Thioredoxin 1 poses a problem of recognition at a site built largely from loops. Around its redox-active cysteines it presents a tryptophan, small nonpolar side chains and stretches of main chain, so a binder must cover hydrophobic surface while accommodating the polar groups beside it. The nanobody mutants below are each compared with the reference, meaning the best design so far. All structures, and all gains, losses and neutral effects, are computational estimates rather than measurements.

Target sequence: MAGTLKHVTDDSFEQDVLKNDKPVLVDFWAAWCGPCRQIAPSLEAIAAEYGDKIEIVKLNIDENPGTAAKYGVMSIPTLNVYQGGEVAKTIVGAKPKAAIVRDLEDFIAD

Starting nanobody: EVQLLESGGGEVQPGGSLRLSCAASGFTISDYYMSWYRQAPGKQREWVSVITTSGSTYYAESVKGRFTISRDNAKNTLYLQMSSLRAEDTAVYYCARYDTTDDWVLVSSWGQGTLVTVKP

This is the structural model for those sequences.
Amino acid sequence: MAGTLKHVTDDSFEQDVLKNDKPVLVDFWAAWCGPCRQIAPSLEAIAAEYGDKIEIVKLNIDENPGTAAKYGVMSIPTLNVYQGGEVAKTIVGAKPKAAIVRDLEDFIAD
Amino acid sequence: EVQLLESGGGEVQPGGSLRLSCAASGFTISDYYMSWYRQAPGKQREWVSVITTSGSTYYAESVKGRFTISRDNAKNTLYLQMSSLRAEDTAVYYCARYDTTDDWVLVSSWGQGTLVTVKP
Repeated sequence: MAGTLKHVTDDSFEQDVLKNDKPVLVDFWAAWCGPCRQIAPSLEAIAAEYGDKIEIVKLNIDENPGTAAKYGVMSIPTLNVYQGGEVAKTIVGAKPKAAIVRDLEDFIAD
Repeated sequence: EVQLLESGGGEVQPGGSLRLSCAASGFTISDYYMSWYRQAPGKQREWVSVITTSGSTYYAESVKGRFTISRDNAKNTLYLQMSSLRAEDTAVYYCARYDTTDDWVLVSSWGQGTLVTVKP
């Protein structure tokens, strides 16, 4: 399993996230954010397990301040699930993998 | 009561330098991540720099090599030394305090801002 989640940008966000026909979980993160690094392996594992139901991408807020501001992301990590161009779920803070999966059940369950 | 009070803004020519200060009261700045943000007229507020509790520093790519964040713990004051200023650095600059836990990082307090104008 490769640790190669797609990175999106302020410029690509509309096409890659808002116009995606799958739900998209966006990980708002920064290099200086310890809790952001803490959840990264969990997100890789979830992407490997549920990638056909939900796409997981990363947005670096240091490099892409416009999108974080537009969606009012005030704390990191923040995981926003986008569906049909709208925020469908927000998960704030680092959580164990199992808790993240539970929060995502509406998007990955049958 | 937590207060953050910025100063040091003003007009400067391209290539010039300014040092911004943020006097903190109601808490000890070395116990918190501290950062600078900026907001140009009509634009979103954007992150500029952060200094962690251990003293590690991080910078937005647009300012890396030109700006230096630092603090003076005896004066409970955060600084942003700005050099090689450009017109696109014109903005209101805000000091911010982060609250951190093992689980998240959050801006918990903002200063009132200080205006930096770099003349074209």

Numbering runs sequentially along each chain and follows no antibody scheme. In the starting design, binder residues Y33, V50, Y58, Y98 and V105 gather around target W32. In CDR3, D103, V105 and V107 form main-chain hydrogen bonds with target A94, I76 and M74, respectively, while L106 rests on target M74 and S75. Framework residues Q44 and W47 meet target A69 and D62.

## Mutant 1: V105->Y

Binder V105, in CDR3, lies against target W32 and pairs its backbone with that of target I76. If the binder takes on V105->Y, its engagement with the target is predicted to be impaired. The mutant has no reliably modelled binding position, plausibly because a phenol ring cannot fit where the paired backbones hold the chains close. Valine stays.

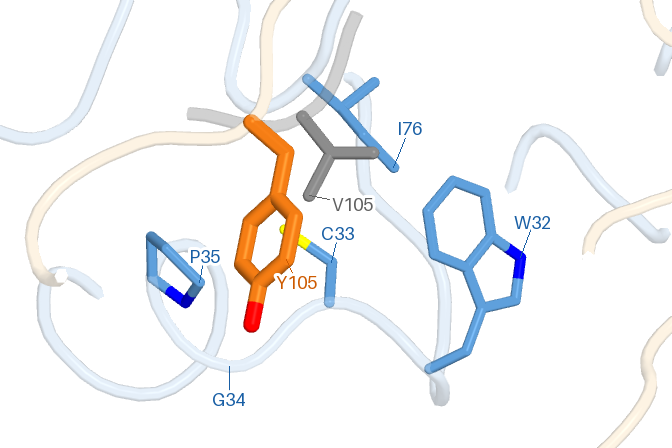
Binder V105->Y, with the old side chain in gray, the new one in orange and target W32, C33, G34, P35 and I76 in blue. Here and below, any dashes link polar atoms that lie close in one sampled model; some don't hold up in repeat predictions, and the text doesn't count them.

## Mutant 2: Y33->K

Binder Y33, in CDR1, also contacts target W32. If Y33->K is made, binding is expected to be poorer. No well-defined complex emerges, which suggests that a flexible, charged lysine is a poor substitute for an aromatic ring beside the indole. The reference keeps its tyrosine.

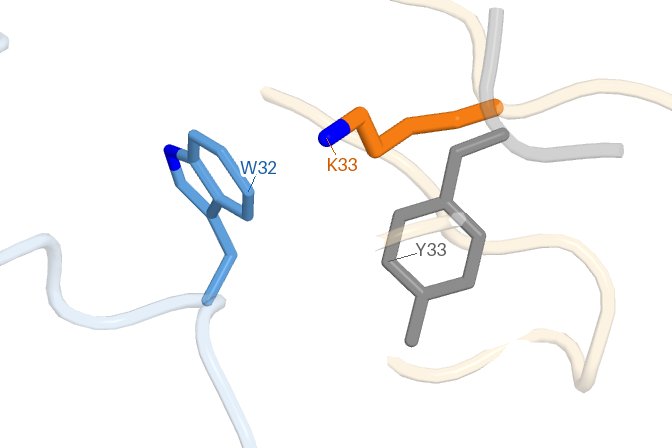
Binder Y33->K beside target W32.

## Mutant 3: T52->L

Binder T52, in CDR2, has no persistent contact with the target. Carrying T52->L, the nanobody is predicted to bind more strongly than the reference. Leucine reaches target W32, and its longer, wholly nonpolar side chain probably covers ring surface that threonine leaves exposed. This mutant becomes the reference.

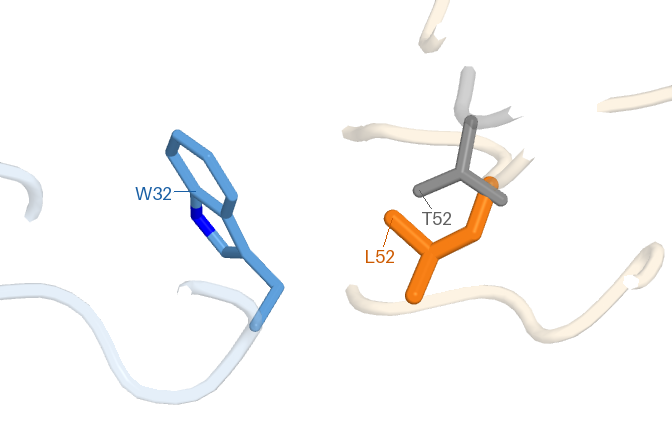
Binder T52->L beside target W32.

## Mutant 4: D103->E

Binder D103, in CDR3, shares a main-chain hydrogen bond with target A94. If the binder takes on D103->E, engagement is expected to be preserved. The bond persists, as does the negative charge, and the extra methylene appears to matter little. With no clear gain, the reference retains aspartate.

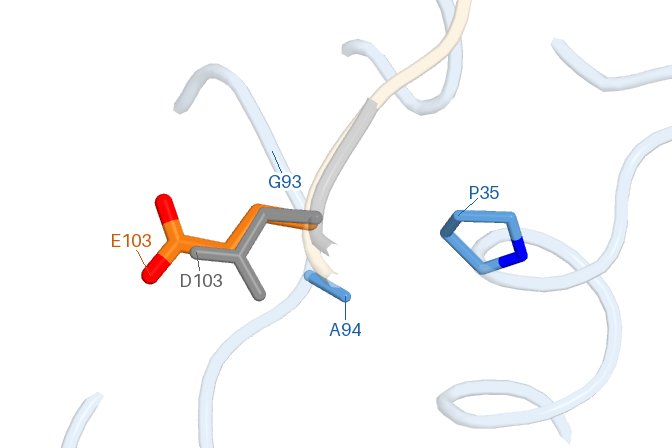
Binder D103->E with target P35, G93 and A94.

## Mutant 5: Y98->L

Binder Y98, in CDR3, sits against target W32. If Y98->L is made, predicted binding is comparable. Leucine maintains that contact, while elsewhere binder Q44 gains contact with target G66, and binder V105 with target C33. Nonpolar bulk therefore seems sufficient here, even without a ring. The mutation is not carried forward.

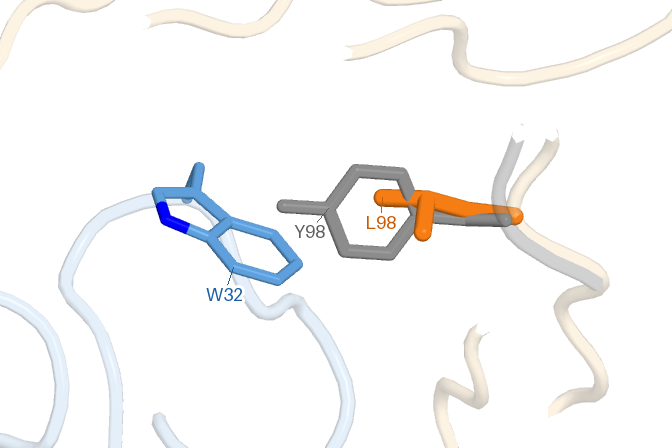
Binder Y98->L next to target W32.

## Mutant 6: V107->E

In the current reference, binder V107 of CDR3 only grazes target M74. Carrying V107->E, the nanobody is predicted to be a far weaker binder. It can no longer be placed reliably on the target, an effect that so slight a contact does not explain. A carboxylate here may disturb the conformation of CDR3 or be costly to shield from water. Valine is retained.

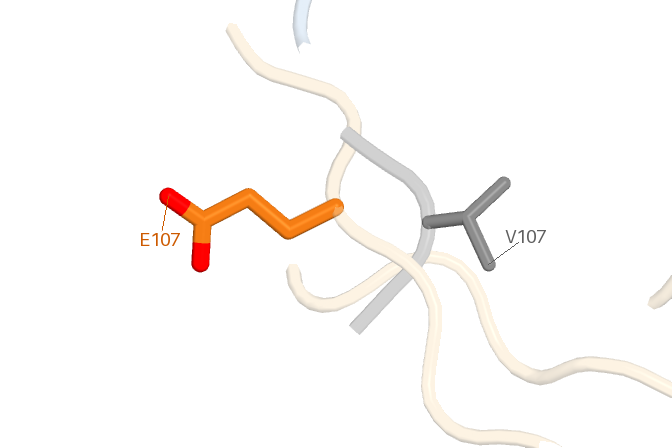
Binder V107->E, with the mutant superimposed on the reference pose and no target residue near enough to show.

## Mutant 7: Y58->N

Binder Y58, in CDR2, leans on target W32. If the binder takes on Y58->N, computed engagement is severely impaired. The arrangement of the complex becomes uncertain, presumably because the small, polar amide cannot replace the broad surface that tyrosine offers the indole. The reference is unchanged.

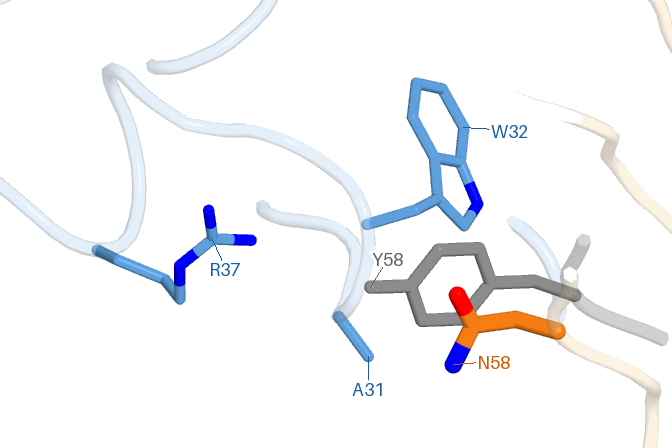
Binder Y58->N with target A31, W32 and R37.

## Mutant 8: Y58->W

The same binder tyrosine, in contact with target W32, is now exchanged for tryptophan. If Y58->W is made, binding is predicted to be better. W58 keeps the contact with target W32 and extends to target A31. Taken with the asparagine mutant, this suggests that the position rewards a large aromatic surface. The new reference carries both T52->L and Y58->W.

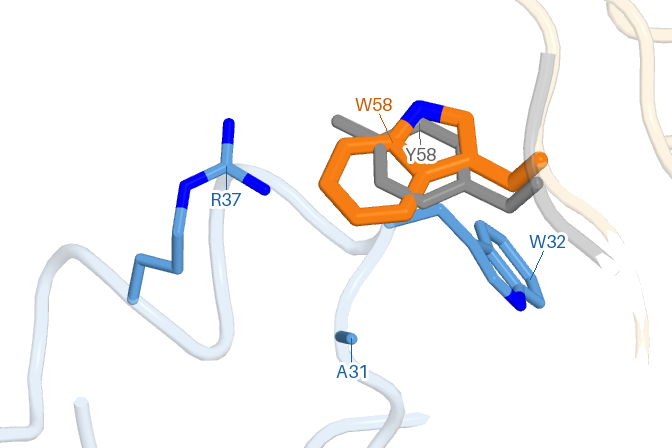
Binder Y58->W with target A31, W32 and R37.

## Mutant 9: D103->V

Binder D103 meets target A94 through its backbone. Carrying D103->V, the nanobody is expected to bind more weakly than the reference. Valine preserves the hydrogen bond and even adds packing against target A94, but this apparently fails to compensate for the lost carboxylate. Aspartate stays.

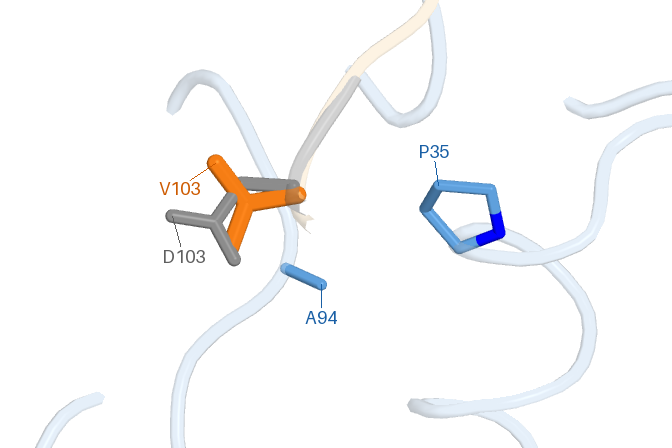
Binder D103->V near target P35 and A94.

## Mutant 10: W104->I

Binder W104, in CDR3, lightly brushes target P35, I76, P77 and G93. If the binder takes on W104->I, engagement is predicted to be greatly impaired. Isoleucine does settle against target S75, V92 and G93, so the residue remains in the interface. A compact, branched side chain may be unable to span the surface that the indole loosely covers. Tryptophan is kept.

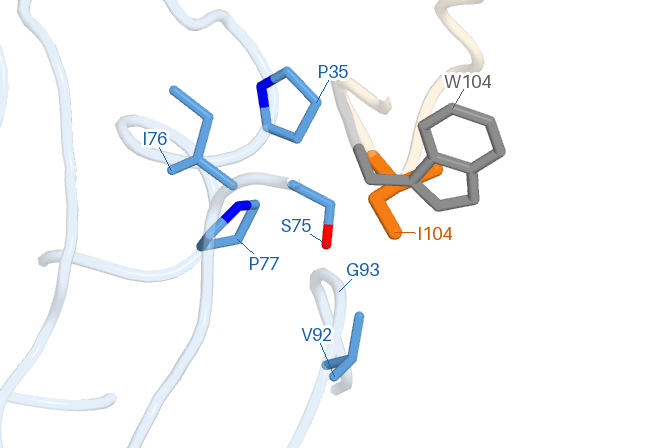
Binder W104->I among target P35, S75, I76, P77, V92 and G93.

## Mutant 11: D103->T

Threonine puts a neutral, branched side chain on binder residue 103, the backbone partner of target A94. If D103->T is made, modelled binding is much poorer. The hydrogen bond survives, which points to the side chain: a hydroxyl seems not to stand in for a negative charge. The mutation is set aside.

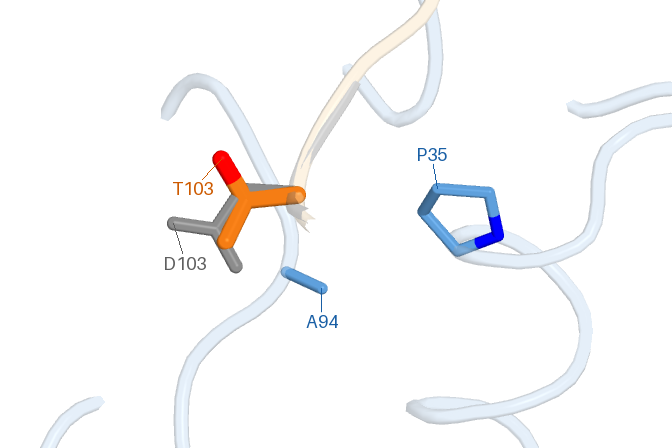
Binder D103->T near target P35 and A94.

## Mutant 12: D102->T

Binder D102, in CDR3, makes only glancing contact with target P35 and Q38. Carrying D102->T, the nanobody is predicted to bind far more weakly. Threonine touches the same residues just as lightly, so the contacts offer no explanation. Aspartate, which is retained, may shape the loop or contribute longer-range electrostatic attraction.

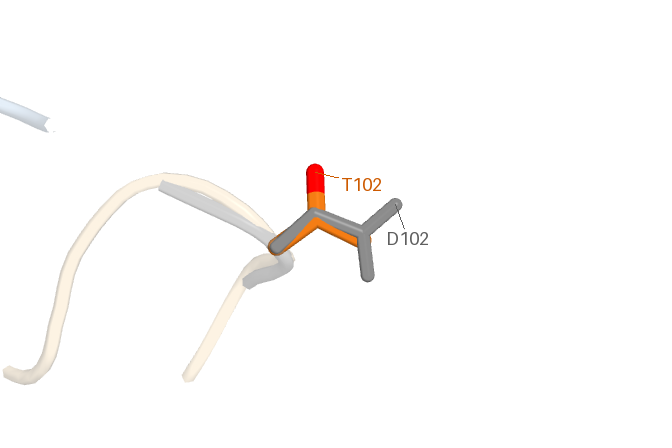
Binder D102->T, with no target residue close enough to appear.

## Mutant 13: W104->F

Phenylalanine offers a smaller aromatic ring where binder W104 skims target P35, I76, P77 and G93. If the binder takes on W104->F, its engagement is expected to fall sharply. The new ring loosely touches the same residues, along with target S75. Since isoleucine also fares badly, the size or shape of the indole probably matters beyond hydrophobic or aromatic character alone. W104 remains.

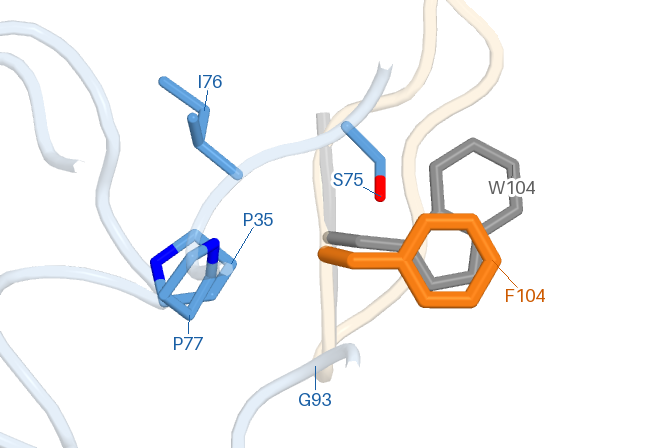
Binder W104->F among target P35, S75, I76, P77 and G93.

## Mutant 14: D103->Q

Glutamine places a neutral amide at binder D103, whose main chain bonds to target A94. If D103->Q is made, binding is computed to be far poorer. The bond is intact, and binder Q44 picks up a contact with target A69. Glutamine is close in size to glutamate, which is tolerated in an earlier reference, so charge is the likely distinction. The reference stands.

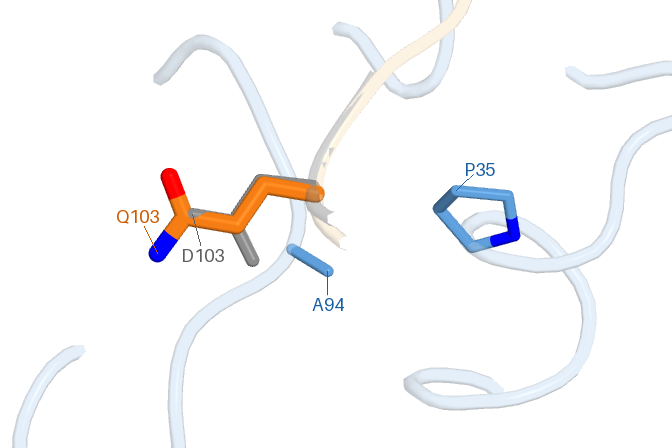
Binder D103->Q near target P35 and A94.

## Mutant 15: Y98->R

Binder Y98 belongs to the cluster around target W32. Carrying Y98->R, the nanobody is expected to be a much weaker binder. No dependable binding geometry is found. Given that leucine is tolerated, the probable cause is the introduction of charge into a nonpolar cluster, more than the loss of the ring. Tyrosine is kept.

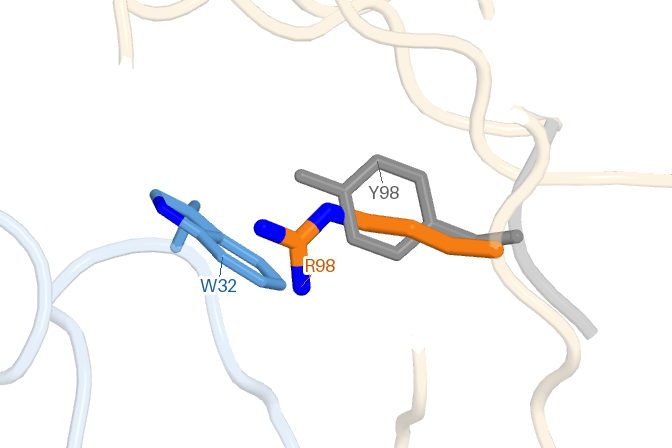
Binder Y98->R next to target W32.

## Mutant 16: V105->W

Tryptophan replaces binder V105, which touches target W32 and bonds to the backbone of target I76. If the binder takes on V105->W, predicted engagement is heavily impaired. As with tyrosine, the complex cannot be modelled with confidence, and the greater penalty for the larger ring is consistent with a confined space. Valine remains.

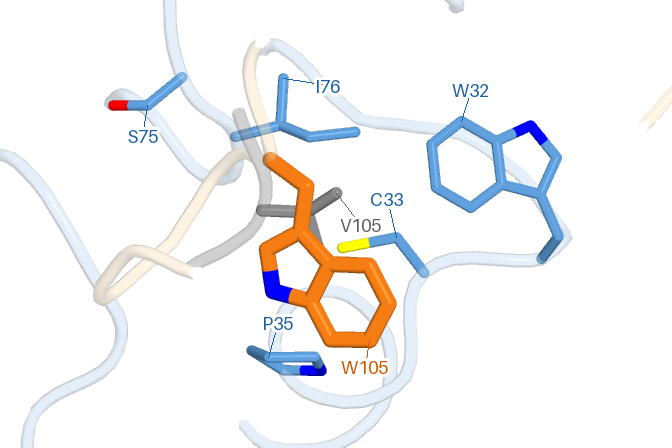
Binder V105->W, superimposed on the reference pose, with target W32, C33, P35, S75 and I76.

## Mutant 17: D103->M

Methionine brings a long, nonpolar side chain to binder position 103, where aspartate pairs with the backbone of target A94. If D103->M is made, binding is expected to be much poorer. The nanobody has no convincing placement on the target. Loss of charge is again a plausible cause, although it does not explain why valine suffers less than the other neutral residues. The mutation is not adopted.

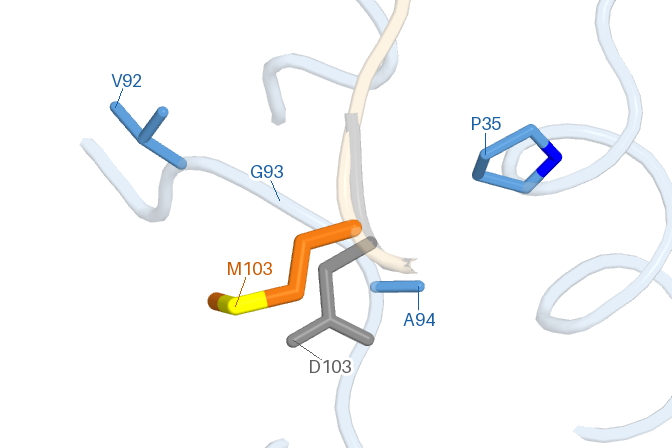
Binder D103->M with target P35, V92, G93 and A94.

## The best design and the preferences of the site

The best design is mutant 8, which combines T52->L with Y58->W. It is predicted to bind far better than the starting nanobody, and its interface is modelled with moderate confidence.

Final sequence: EVQLLESGGGEVQPGGSLRLSCAASGFTISDYYMSWYRQAPGKQREWVSVILTSGSTWYAESVKGRFTISRDNAKNTLYLQMSSLRAEDTAVYYCARYDTTDDWVLVSSWGQGTLVTVKP

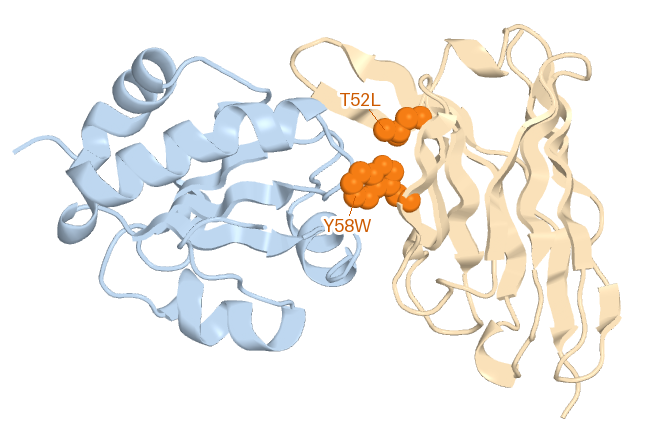
The whole final complex, with the target in pale blue, the binder in pale orange and the mutated side chains L52 and W58 as orange spheres.

The predictions favor a binder that encloses target W32 in uncharged, hydrophobic side chains, here Y33, W47, V50, W58, Y98 and V105. Binder position 58 does best with a large aromatic ring, position 33 prefers tyrosine to lysine, and position 98 accepts tyrosine or leucine. Position 105 appears to need something as compact as valine. Leucine is favored over threonine at binder position 52, although its contact with target W32 is not a steady feature of the final model.

The remainder of the interface rests mainly on CDR3, where binder residues 103 and 105 pair with the backbone of target A94 and I76, and binder L106 covers target M74 and S75. In this loop the predictions favor aspartate at 102, an acidic residue at 103, tryptophan at 104 and valine at 107, even where side-chain contact is slight. They disfavor charged or small polar residues around target W32 and, on the binder, bulky rings at 105, smaller side chains at 104, glutamate at 107 and removal of the negative charge at 102 or 103.